The target is a putative nucleotidyltransferase from bacteria.

Target sequence: MAEVPVEIENILRKYIARVKQRKQVSKAYLYGSYAKGSAGRWSDIDIAIISPDFSHDLFDERVFLMKEALRLDDRIEPSPFRPEDFTLDNPLVNEISSSGIEISTD

Starting nanobody (VHH), numbered sequentially along the chain: EVQLLESGGGEVQPGGSLRLSCAASGFTVSDYIMSWYRQAPGKQREWVSVIFDDGETYYAESVKGRFTISRDNAKNTLYLQMSSLRAEDTAVYYCAKIDYYDYRITRVYWGQGTLVTVKP

None of these binders was made or assayed, so every structure and binding outcome is a prediction.

## F52E and D53E

The variant with F52E and D53E, both in CDR2, showed far poorer predicted binding. Binder F52 had rested against target V63, M66, K67 and L70, while D53 formed a salt bridge with target K67. The variant could not be placed reliably. Putting a charge against that largely nonpolar helix face was the likely cost, although the two effects were not separated.

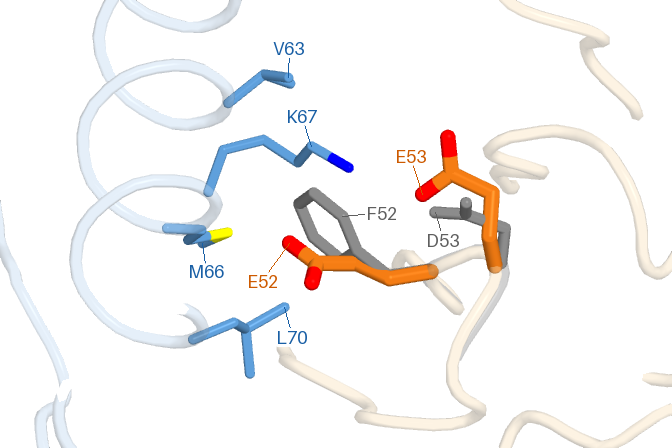
F52E and D53E laid onto the earlier pose, with old side chains gray, new ones orange, and target V63, M66, K67 and L70 blue. Here and below, any dashes link polar atoms that lie close in one sampled model; some don't hold up in repeat predictions, and the text doesn't count them.

## I105R

With I105R swapped into CDR3, the nanobody ended up a weaker predicted binder. The isoleucine had contacted target F59, D60 and V63. No dependable pose emerged for the variant, but a long, charged arginine plausibly suited the two hydrophobic neighbours poorly, despite the nearby aspartate.

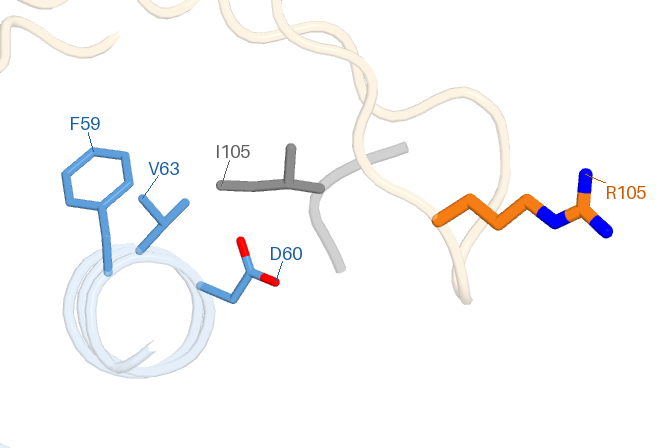
I105R laid onto the earlier pose, beside target F59, D60 and V63.

## Y103K

Predicted affinity following Y103K in CDR3 decreased sharply relative to the starting design. The tyrosine had lain against target R22 and F64 and hydrogen-bonded to R22. The new binding mode was uncertain; lysine presumably gave up the ring packing while bringing a positive charge toward the arginine.

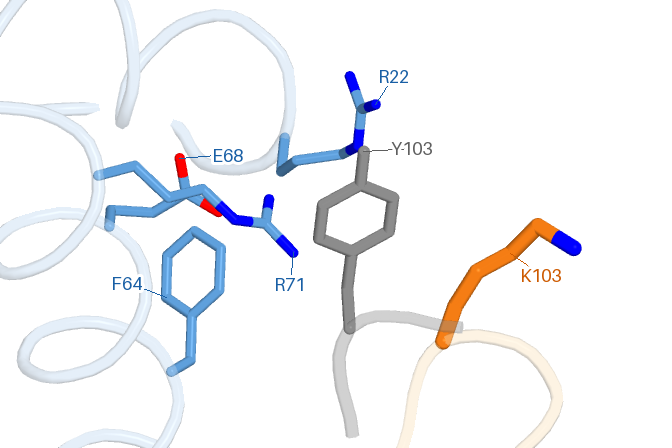
Y103K laid onto the earlier pose, with target R22, F64, E68 and R71.

## Y58L

Computed affinity following Y58L in CDR2 turned out higher, and this variant became the working design. Leucine touched target M66 and E77, just as tyrosine had, so the contacts alone did not explain the gain. A smaller aliphatic side chain may have fitted more comfortably against the methionine.

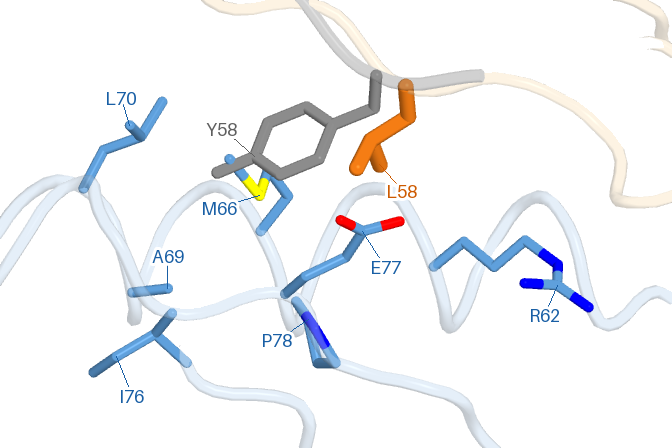
Y58L amid target residues including R62, M66 and E77.

## V50Y and F52L

When V50Y and F52L were put into CDR2, predicted affinity fell steeply. Binder V50 had touched target F59, and F52 had covered the target helix from V63 to L70. The variant had no trustworthy pose. Crowding at position 50, loss of aromatic surface at 52, or both could have been responsible.

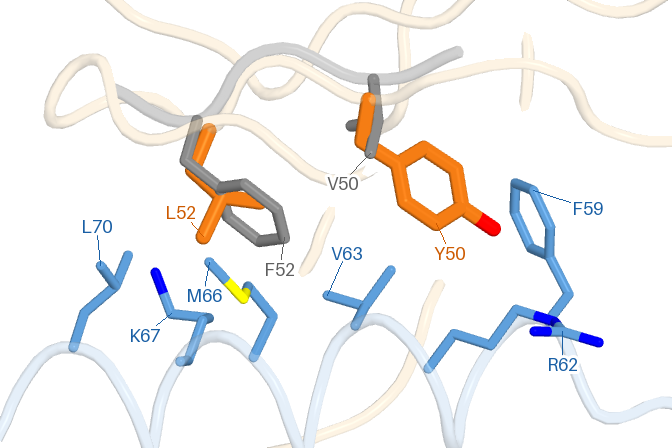
V50Y and F52L with target F59, R62, V63, M66, K67 and L70.

## E56K

For predicted binding, E56K in CDR2 was beneficial, and it joined Y58L in the working design. The glutamate had contacted target M66 and L70 but sat close to the like charge of D74. Lysine kept both hydrophobic contacts, formed a salt bridge with target D44 and hydrogen-bonded to the D74 backbone. The charge reversal apparently replaced repulsion with attraction.

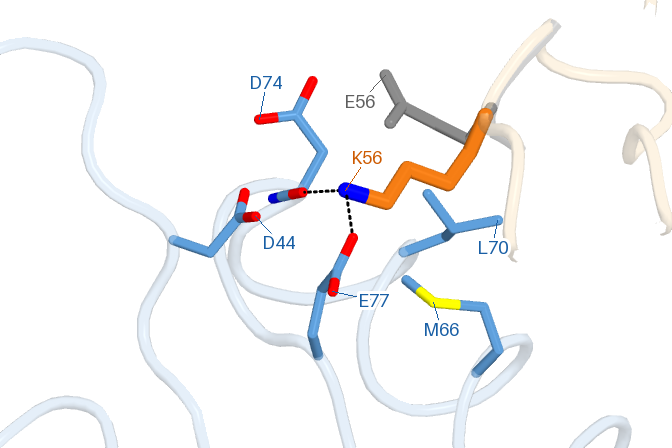
E56K with target D44, M66, L70, D74 and E77.

## T57Q and L58E

The variant carrying T57Q and L58E in CDR2 showed poorer modelled binding. Binder T57 had only grazed target E77, and glutamine made no lasting contact. L58 lay against target R62, M66 and E77 in the working design, whereas glutamate packed only against M66 and brought its charge near E77. Repulsion was a plausible cause, though T57Q may have contributed.

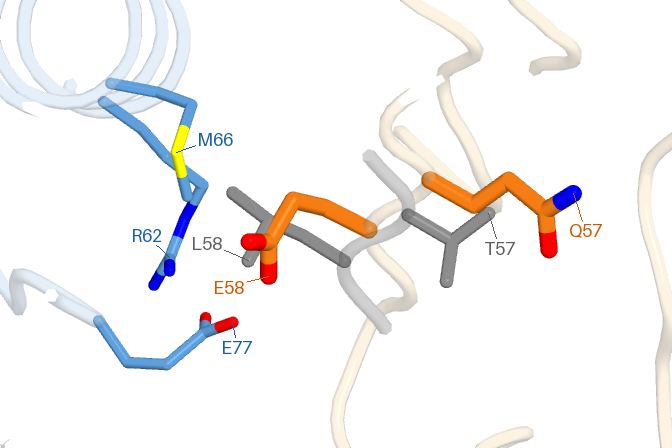
T57Q and L58E beside target R62, M66 and E77.

## D53E and D54A

With D53E and D54A swapped into CDR2, the nanobody ended up a stronger predicted binder, and both were carried forward. Glutamate preserved the salt bridge to target K67, while alanine gave up the contact that D54 had made with target L70. The longer acid may have reached the lysine more easily, or removing a charge beside leucine may have helped; neither substitution was tried alone. The presence of D53E here suggested that F52E had been the main liability in the first variant.

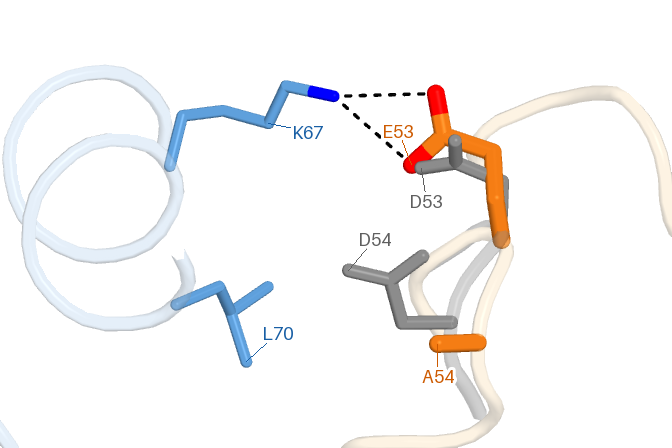
D53E and D54A with target K67 and L70.

## I98L

Predicted affinity following I98L in CDR3 was roughly maintained, and the working design kept isoleucine. Both isomers contacted target F59, consistent with some tolerance for aliphatic shape. Binder K56 lost the packing and salt bridge that it had by then formed with target E77, without an evident net cost.

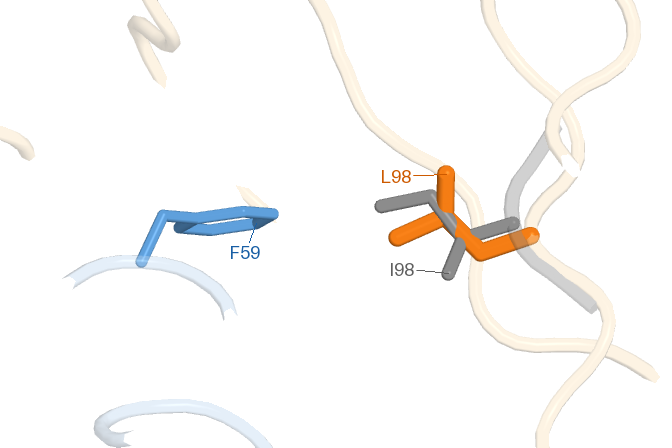
I98L next to target F59.

## S35Y

Modelled affinity following S35Y in CDR1 turned out lower. Serine had only brushed target F59, and tyrosine made fuller contact, but binder Y37 lost its own contact with that ring. Binder L58 and Y103 also parted from target R62 and E68, respectively. The added bulk seemed to displace more useful packing than it supplied.

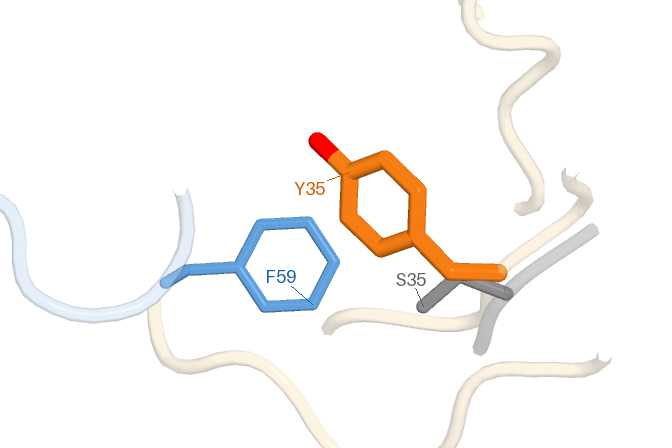
S35Y next to target F59.

## K56G

When K56G was put into CDR2, computed affinity fell. Glycine scarcely reached target M66 and L70 and lacked the salt bridges to D44 and E77 and the hydrogen bond to the D74 backbone. Binder Y37, L58 and Y103 each lost a contact too. Framework residue K64 paired with target E77, apparently without making up for the missing side chain.

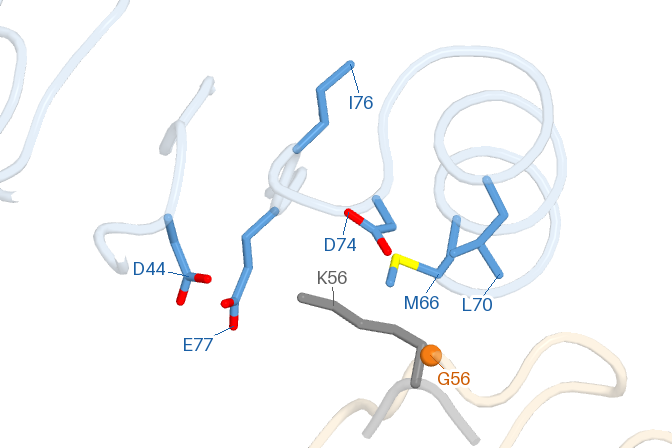
K56G with target D44, M66, L70, D74, I76 and E77.

## F52Y

For predicted binding, F52Y in CDR2 was detrimental. Tyrosine met the same target residues as phenylalanine, namely V63, M66, K67 and L70, so the contacts offered no explanation. One possibility was the cost of stripping water from a hydroxyl to place it on a mostly nonpolar surface.

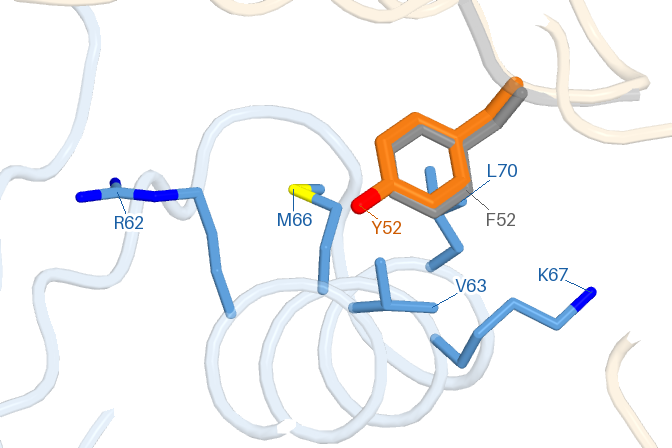
F52Y with target R62, V63, M66, K67 and L70.

## L58K

The L58K variant showed much poorer predicted binding. This CDR2 lysine stayed against target M66 and gained a salt bridge to E77, but the leucine's packing with R62 and E77 was gone, as was that of binder K56 with E77. Together with the variant containing L58E, this suggested that nonpolar fit mattered more here than charge pairing.

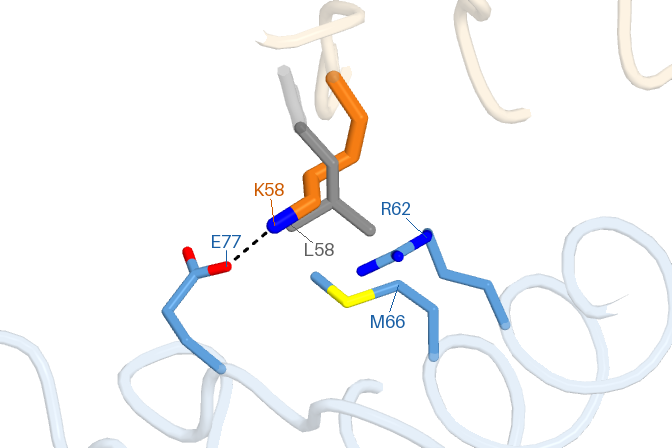
L58K beside target R62, M66 and E77.

## V50W

With V50W swapped into CDR2, the nanobody ended up a far weaker predicted binder. Valine had touched only target F59, while tryptophan also reached R62 and V63. Those additions coincided with binder L58 losing R62 and binder F52 losing V63. The large ring probably crowded its neighbours, as tyrosine may have done in the earlier paired substitution.

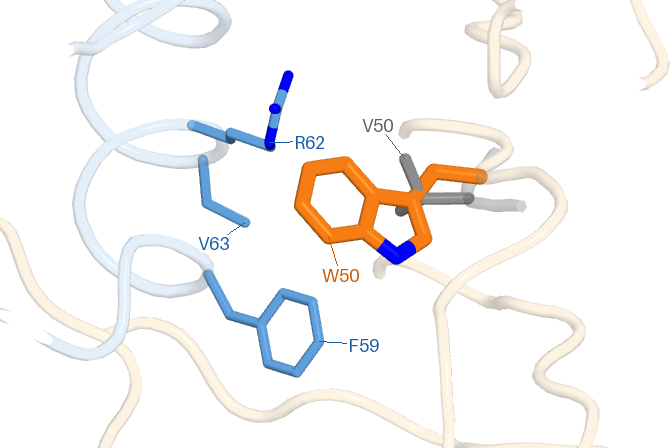
V50W with target F59, R62 and V63.

## R107E

Computed affinity following R107E in CDR3 stayed about level with the working design, and the substitution was not retained. Neither arginine nor glutamate made a persistent contact with the target, which probably explained why even a charge reversal mattered so little.

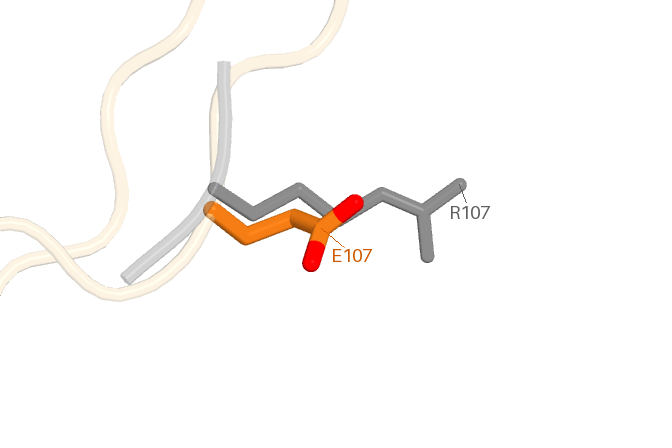
R107E, with no target residue close enough to be drawn.

## L58F

Predicted affinity following L58F in CDR2 turned out much lower. Phenylalanine retained target M66 and E77 but touched L70 in place of R62. Binder K56 lost its contacts with M66 and E77, including the salt bridge, while framework W47 picked up M66 and framework K64 paired with E77. The ring appeared to intrude on K56, and the result echoed the earlier preference for leucine over tyrosine.

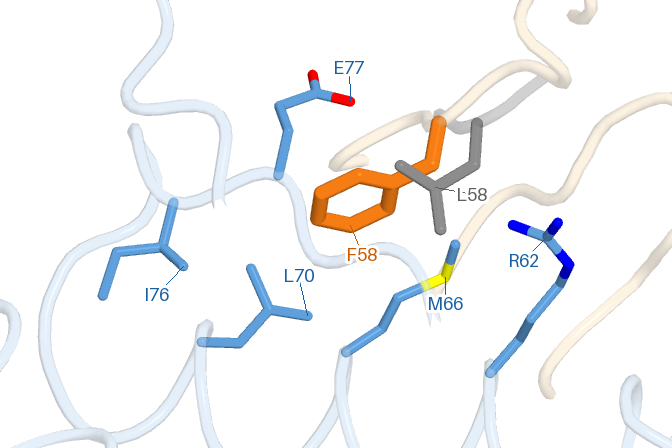
L58F with target R62, M66, L70, I76 and E77.

## Y100M

When Y100M was put into CDR3, modelled affinity dropped sharply. Tyrosine had spanned target V63, F64 and K67, but methionine reached only V63. Nearby, binder Y103 lost its hydrogen bond to target R22 and gained contact with K67, while binder D102 formed a salt bridge with R22. The broad ring probably both covered the helix and helped position the loop.

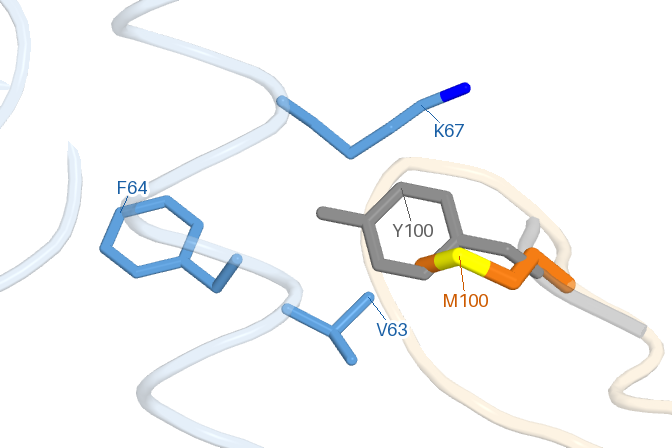
Y100M beside target V63, F64 and K67.

## E53Y

For predicted binding, E53Y in CDR2 was strongly detrimental. The salt bridge to target K67 gave way to a glancing contact, and binder Y103 lost its contact with target E68. Aspartate and glutamate had both paired with that lysine, so losing the negative charge was the likely cause.

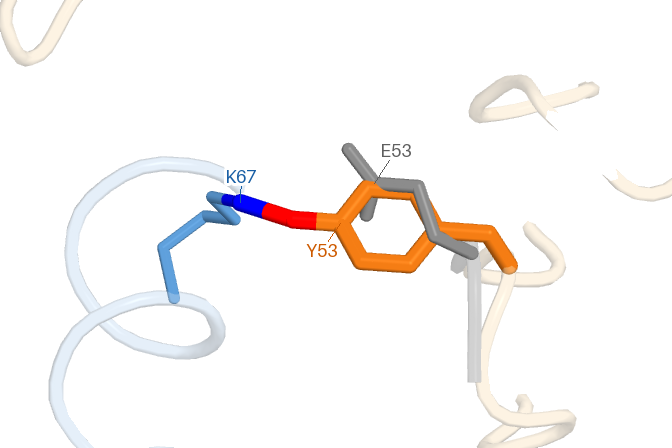
E53Y next to target K67.

## K56L

The K56L variant showed far poorer computed binding. Leucine preserved this CDR2 position's packing against target M66 and L70, but could form neither the salt bridges to D44 and E77 nor the hydrogen bond to the D74 backbone. As with glycine, the loss pointed to the lysine's charged tip as an important part of its contribution.

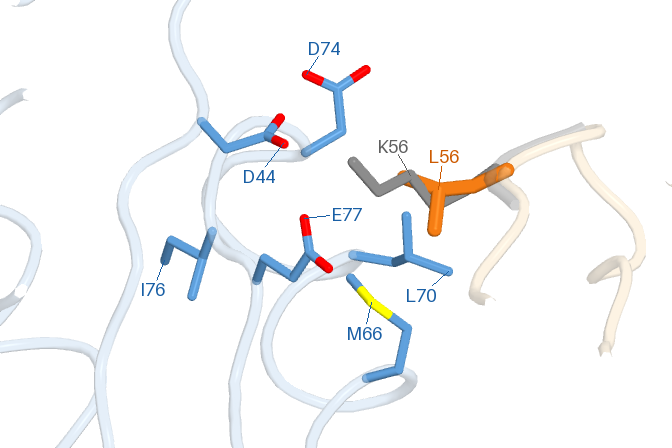
K56L with target D44, M66, L70, D74, I76 and E77.

## The resulting design and the target's preferences

The best design carried D53E, D54A, E56K and Y58L, all in CDR2. It was predicted to bind far better than the starting nanobody, and its interface was modelled with confidence.

Final sequence: EVQLLESGGGEVQPGGSLRLSCAASGFTVSDYIMSWYRQAPGKQREWVSVIFEAGKTLYAESVKGRFTISRDNAKNTLYLQMSSLRAEDTAVYYCAKIDYYDYRITRVYWGQGTLVTVKP

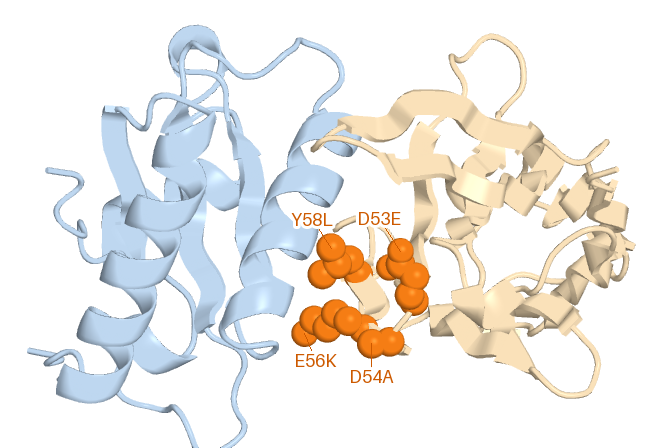
The whole final complex, with the target pale blue, the binder pale orange and the side chains that differ from the start as orange spheres.

The predictions favored a closely fitted hydrophobic surface along the target's helical stretch from F59 to L70. Binder Y37, W47, V50, I98 and I105 gathered around target F59, with leucine also tolerated at 98. Aromatic rings covered the adjoining surface: binder F52 lay over target V63, M66, K67 and L70, and binder Y100 and Y103 shared target F64, with Y103 also hydrogen-bonding to target R22. At binder position 58, facing target R62, M66 and E77, leucine was the best residue tried.

Around that surface, the predictions favored two complementary charges: an acid at binder position 53 for target K67, and a lysine at 56 for the acidic patch of target D44, D74 and E77. Alanine at 54 was supported only in combination with E53.

The predictions argued against large rings at binder positions 35, 50 and 58, added polarity at 52, charge at 58, arginine at 105, and giving up the tyrosines at 100 and 103. An extra contact or salt bridge was generally a poor trade when it cost neighbouring residues their packing.